# Editing a nanobody against a virulence factor domain-containing protein

The target is a virulence factor domain-containing protein from the FCB group.

Target sequence: MPQIQILYWRQIPAQVRVFDGRRPLTEQLPDRFQQHIDRIAMREGLAGTDEYLAQWNWSSKQECEGDAQQLLRQTVDQLIADHDPETQEPDARDTPTLTTEPEDV

Starting nanobody, numbered sequentially along the chain: EVQLVESGGGLVQPGGSLTLSCAASGFVPVIFIMAWYRQAPGKKRELVAGITIYGKTEYADSVKGRFTISRDNAKNSVYLQMNSLRAEDTAVYYCAADTSKEFLEEDEYEYWGQGTLVTVSS

All structures and outcomes described here are computed predictions that have not been checked by experiment.

## 1. Y54→R/E110→K

The first mutant puts two positive charges on the nanobody. Y54, in CDR2, has no consistent partner, while E110, in CDR3, forms a salt bridge with target R23.

The calculation disfavors the pair, so the starting design remains the parent, the best design so far. The mutant has no reliable binding pose. A lysine facing an arginine could turn attraction into repulsion, though the edit at 54 may also contribute.

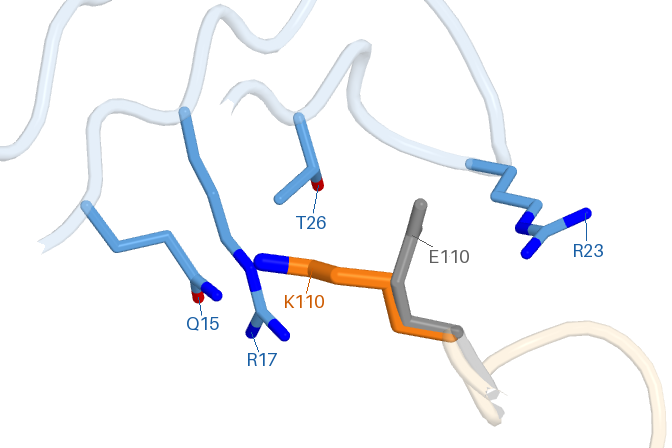
Binder E110→K, overlaid on the parent's pose near target R17, R23 and T26, with the old side chain gray, the new one orange and target residues blue. In every panel, a dashed line is a polar contact in that particular model; the text counts only contacts that most of the models share.

## 2. Y54→N

Here binder Y54 changes alone, trading a ring with no regular target contact for a small amide.

This mutant is expected to be a weaker binder and is dropped. Its placement on the target is uncertain, and the parent's contacts do not explain why.

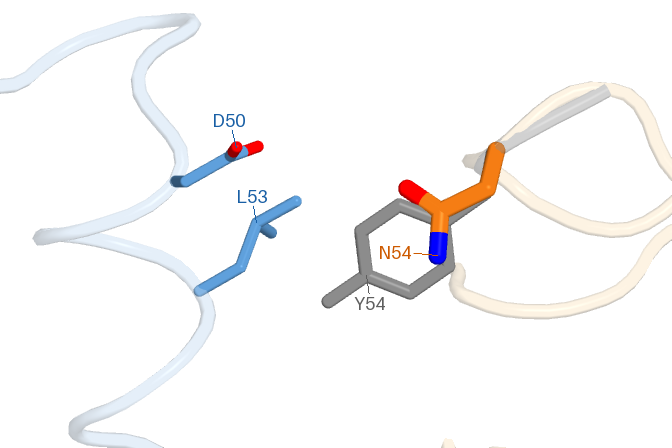
Binder Y54→N, overlaid on the parent's pose near target D50 and L53.

## 3. P29→A/K101→P

One proline leaves CDR1 and another enters CDR3. Binder P29 rests against target Q28 and W56, and binder K101 donates a hydrogen bond to the backbone of that tryptophan.

The result is a predicted loss, and the parent stays. No well-defined complex emerges. Alanine may loosen CDR1 and cover less of the tryptophan, while proline at 101 cannot donate the hydrogen bond and might bend CDR3. Either could be responsible.

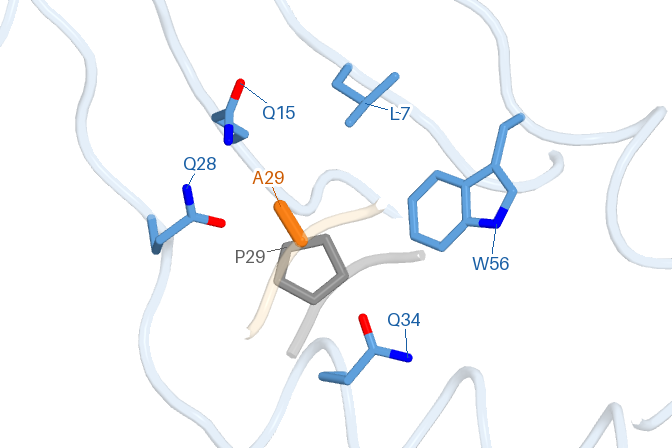
Binder P29→A beside target Q28, Q34 and W56.

## 4. I53→V/Y111→W

Binder I53, in CDR2, lies against L53 on a target helix. Binder Y111, in CDR3, hydrogen bonds to Q15 on a target strand.

The modelled interface improves, and both edits pass into the new parent. V53 keeps the contact with target L53, which binder V30 now reaches too. W111 gives up the hydrogen bond and only grazes target Q15 and Q28, so that bond appears dispensable. The smaller valine may let the loops settle around the target leucine, but the two edits cannot be credited separately.

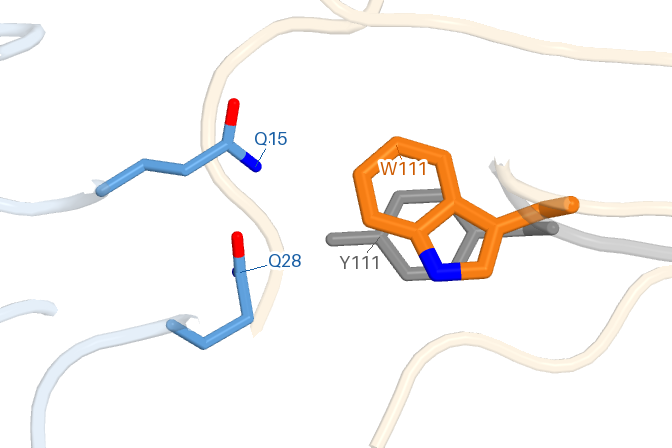
Binder Y111→W near target Q15 and Q28.

## 5. P29→Y

In the new parent, binder P29 nestles among target L7, Q28 and W56. This edit replaces its compact ring with a long aromatic side chain.

A large loss is predicted, and proline is retained. The mutant cannot be placed with confidence. Tyrosine is probably too bulky for this space, and it also removes proline's restraint on the CDR1 backbone.

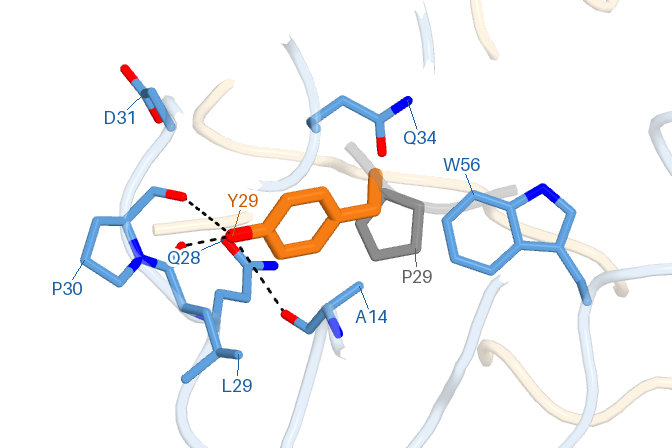
Binder P29→Y among target Q28, D31, Q34 and W56.

## 6. F32→L

Binder F32, in CDR1, leans on target W56. Leucine keeps the position hydrophobic but is smaller and not aromatic.

The calculation strongly disfavors the edit, so F32 stays. The nanobody no longer finds a clear orientation on the target. As this is a single edit, it suggests that hydrophobicity alone is insufficient: the broad phenyl ring may be needed to meet the tryptophan or to support the surrounding loop.

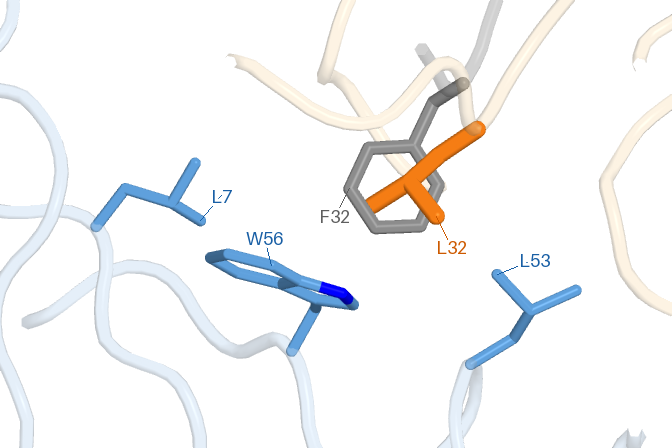
Binder F32→L with target L7, L53 and W56.

## 7. V28→S/V30→L

Two CDR1 valines change together. Binder V28 hydrogen bonds through its backbone to target Q34, and binder V30 sits against target L53 and W56.

This mutant is expected to bind much more weakly and is set aside. It yields no trustworthy pose. Serine could in principle keep a backbone bond, but losing two β-branched residues may reshape the loop. Leucine may also be too long for the space beside target W56.

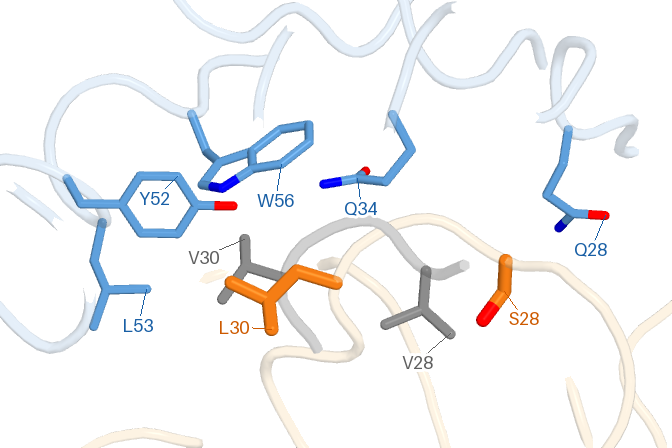
Binder V28→S/V30→L near target Q34, L53 and W56.

## 8. V30→I/T99→F

Binder V30, next to target L53 and W56, grows by one carbon. Binder T99, in CDR3, fits against target L7 and Q15 and hydrogen bonds to Q15 and R17, with a backbone hydrogen bond to target W58 as well.

Together the edits are predicted to be very harmful, and neither is kept. The binding mode is unresolved. Phenylalanine removes a hydroxyl and puts a large ring against the target's strands, making it a natural suspect, although isoleucine could cause crowding of its own.

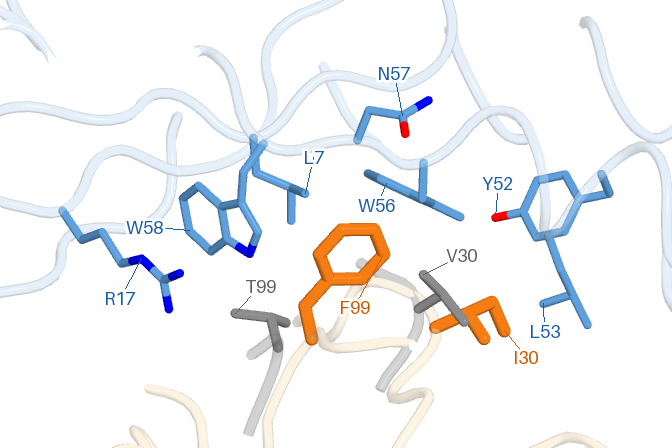
Binder V30→I/T99→F with target L7, R17, L53, W56 and W58.

## 9. Y109→Q

Binder Y109, in CDR3, makes only a glancing contact with target R23. Glutamine replaces its ring with a flexible polar chain.

The predicted loss is large, and the tyrosine stays. No dependable pose is found, which so slight a contact does not explain. Perhaps the ring helps hold CDR3 in shape within the nanobody.

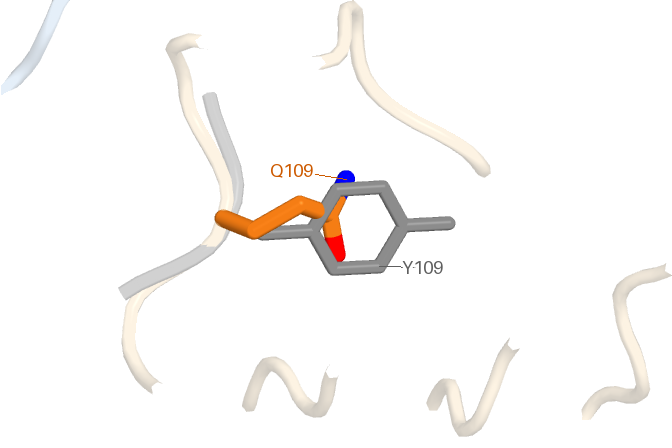
Binder Y109→Q, overlaid on the parent's pose, with no target residue near enough to draw.

## 10. F27→Y/Y54→M

Binder F27, in CDR1, lies along a target helix at D31, Q34 and Q35. Binder Y54 just brushes target L53 in this parent.

The pair is heavily disfavored by the calculation and goes no further. The model cannot settle on a complex. The added hydroxyl may make residue 27 too long for its place on the helix, but its effect is entangled with that of the methionine.

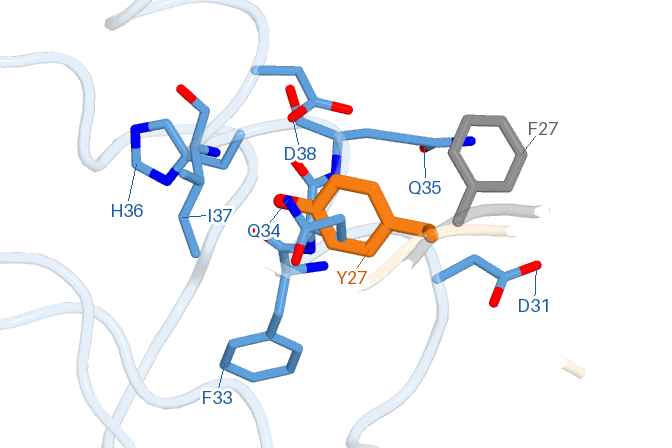
Binder F27→Y, overlaid on the parent's pose beside target D31, Q34, Q35 and D38.

## 11. P29→L/S100→D

Binder P29 contacts target L7, Q28 and W56, while S100, in CDR3, sits at the margin of target R17 and W58.

A much weaker binder is predicted, leaving the parent unchanged. An aspartate might pair with the nearby arginine, but there is no reliable pose to support that idea. Alanine, tyrosine and leucine at 29 have now all accompanied losses, which points to a need for proline's shape or rigidity, though only tyrosine is tested alone.

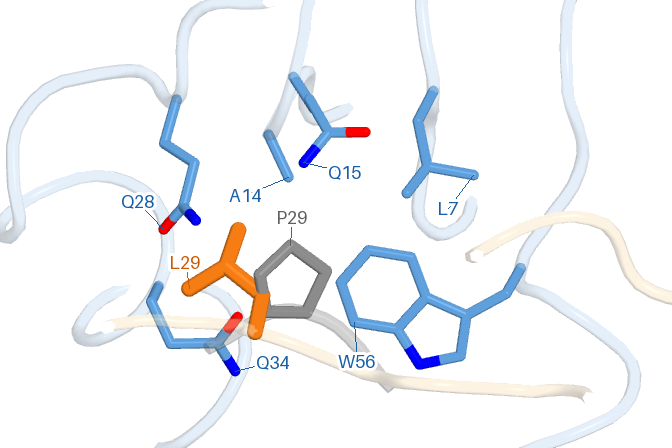
Binder P29→L among target L7, Q28 and W56.

## 12. Y54→N/E110→L

Asparagine returns at binder position 54, where tyrosine skims target L53. Binder E110, which began in a salt bridge, rests against T26 on a target strand in this parent.

The calculation favors this mutant, and it becomes the parent. L110 keeps the contact with target T26, and N54 has no consistent partner. Framework N73 now meets target L53 as binder V30 loses it. The hydrogen bond from binder K101 to target W56 and the salt bridge from binder D107 to target R22 also disappear.

Since Y54→N alone is disfavored in the starting design, leucine is the likelier source of the gain, perhaps because it covers the threonine's methyl group without burying a charge. The backgrounds differ, however, so this remains an inference.

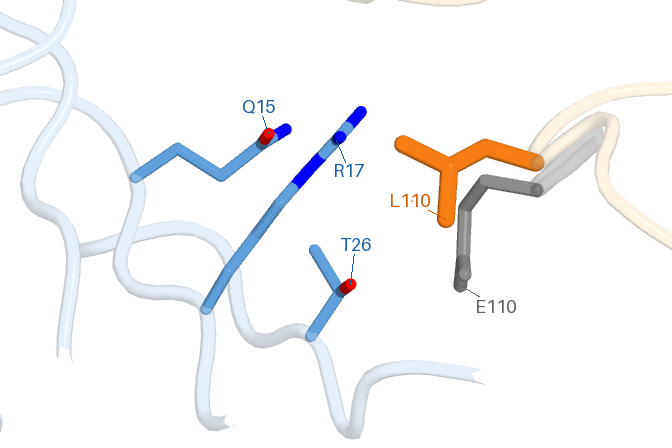
Binder E110→L near target Q15, R17 and T26.

## 13. V30→I/T99→S

One methyl group is added and another removed. Binder V30 touches target W56, and binder T99 still engages target L7, Q15, R17 and W58.

The modelled interface deteriorates sharply, and the parent is retained. I30 still meets target W56, but S99 keeps only the backbone bond to target W58. Binder V28 loses target Q34 and binder N73 loses target L53; the return of the binder's K101 hydrogen bond and D107 salt bridge does not compensate. Threonine's methyl may both fill space and aim its hydroxyl, while isoleucine may displace CDR1. Their shares of the loss are unknown.

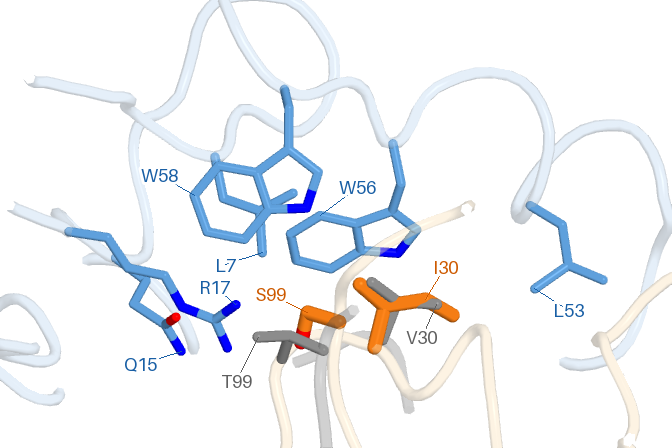
Binder V30→I/T99→S with target L7, Q15, R17, W56 and W58.

## 14. F27→L

The ring of binder F27 lies across target D31, Q34 and Q35. Leucine offers a smaller, branched hydrophobic surface.

This is a predicted gain, and L27 is carried forward. It touches the same target residues, so the contacts alone do not account for the improvement. Leucine plausibly fits more comfortably against the methylene groups of these polar helix side chains than a rigid ring does.

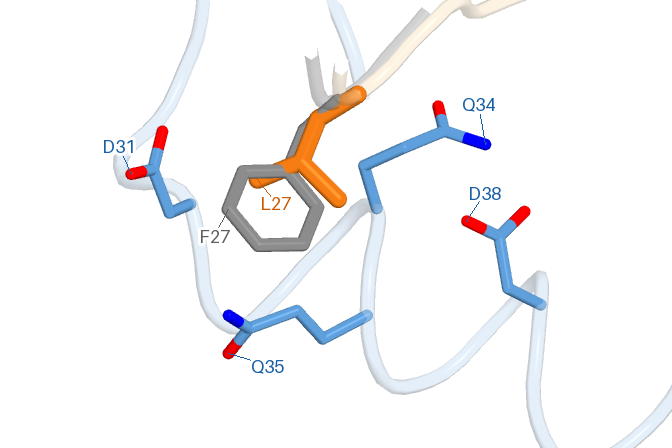
Binder F27→L beside target D31, Q34, Q35 and D38.

## 15. V30→M

Binder V30 now sits against target L7 and W56. Methionine is also nonpolar, but longer and unbranched.

The edit is predicted to be very harmful, so valine stays. M30 keeps target W56 but touches L53 in place of L7, and framework A74 loses its contact with target G48. The longer chain may push the nanobody out of its seat. That reading also fits the losses with leucine and isoleucine here, and this time no second edit complicates it.

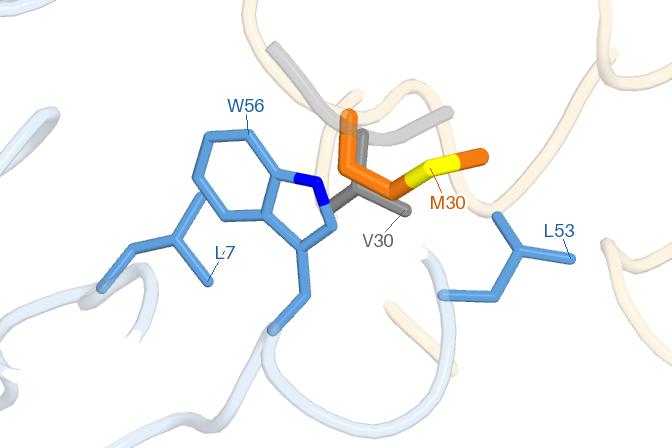
Binder V30→M among target L7, L53 and W56.

## 16. L27→Y/D107→E

Binder L27 covers target D31, Q34 and Q35. Binder D107, in CDR3, lies against R23 in a target loop and hydrogen bonds to it through the backbone.

The mutant is expected to be a far weaker binder and is discarded. Y27 keeps the helix contacts and adds a hydrogen bond to target Q35, while binder E1 gains a backbone bond to target D31. However, E107 retains only its backbone bond, and binder A74 parts from target G48. The new bonds, which must compete with water, may be worth less than the close fit that is lost. Either edit could be at fault.

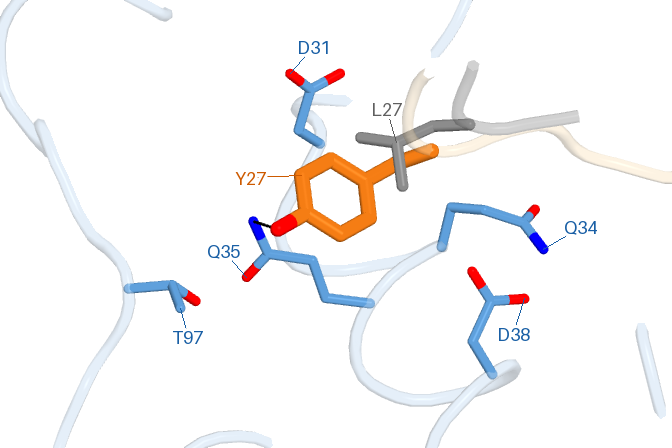
Binder L27→Y beside target D31, Q34, Q35 and D38.

## 17. D107→Y/W111→L

CDR3 gains one aromatic residue and loses another. Binder D107 holds against target R23, and binder W111 lightly touches target Q15 and Q28.

The calculation gives a large loss, and both edits are dropped. No convincing pose remains. Tyrosine may fit poorly beside target R22 and R23, and it removes a complementary charge. The tryptophan might also support CDR3 in ways its sparse target contacts do not reveal.

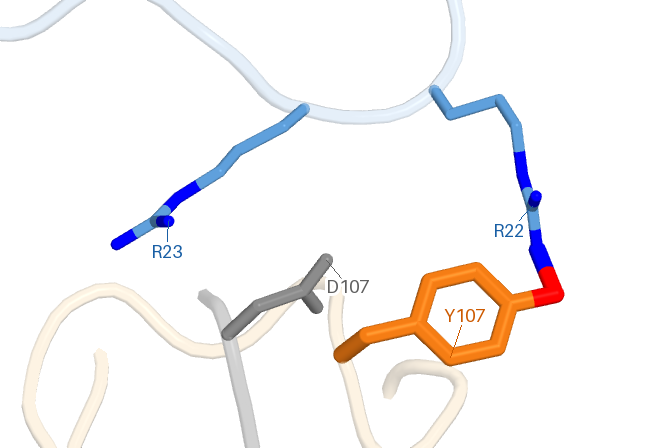
Binder D107→Y near target R22 and R23.

## 18. D107→N

Binder D107, set against target R23, becomes a neutral amide of almost the same size.

The modelled interface deteriorates markedly, so aspartate is kept. N107 preserves the backbone bond but no longer lies snugly against the arginine. Binder D98 gains a salt bridge and binder T99 a hydrogen bond, both to target R17, without making up the difference. Negative charge probably matters beside this basic loop, and the similar loss of contact with glutamate hints that length matters too.

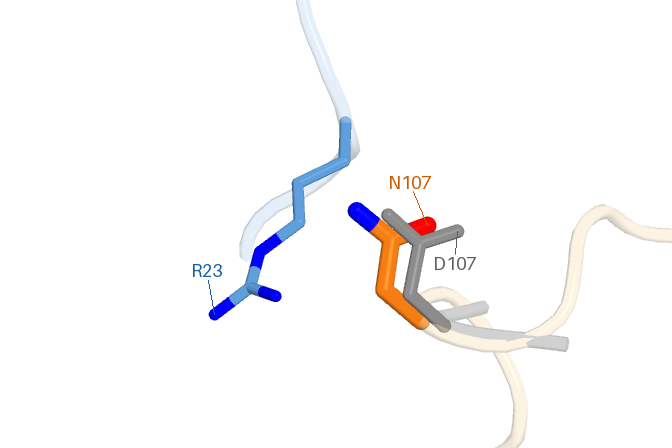
Binder D107→N beside target R23.

## The best design and what this target wants

The best design is mutant 14, which carries F27→L/I53→V/Y54→N/E110→L/Y111→W. It is predicted to be a much stronger binder than the starting nanobody, and its interface is modelled with confidence.

Final sequence: EVQLVESGGGLVQPGGSLTLSCAASGLVPVIFIMAWYRQAPGKKRELVAGITVNGKTEYADSVKGRFTISRDNAKNSVYLQMNSLRAEDTAVYYCAADTSKEFLEEDEYLWWGQGTLVTVSS

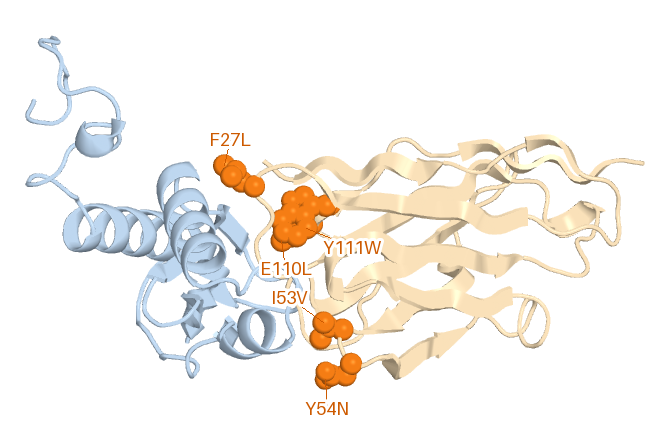
The whole final complex, with the target pale blue, the binder pale orange and the side chains that differ from the start as orange spheres.

The predictions favor a closely fitted CDR1 cluster around target W56: proline at binder position 29, a small valine at 30 that also reaches target L7, and phenylalanine at 32. Along the target helix, leucine at binder position 27 is preferred to an aromatic ring, with the backbone of binder V28 bonded to target Q34. Framework N73 and A74 extend the interface to target L53 and G48.

In CDR3, the calculation favors threonine at 99 to engage target L7, Q15 and W58, and a short acidic side chain at 107 beside target R23. Leucine at 110 appears to suit target T26, although it arrives with a second edit, as do binder V53, N54 and W111. Binder Y109 is worth keeping despite its minimal contact.

The predictions argue against enlarging binder residues 29 and 30, removing the rings at 32 and 109, neutralizing 107 and, less certainly, replacing T99. On this surface, additional hydrogen bonds and salt bridges do not appear to rescue a poorer fit.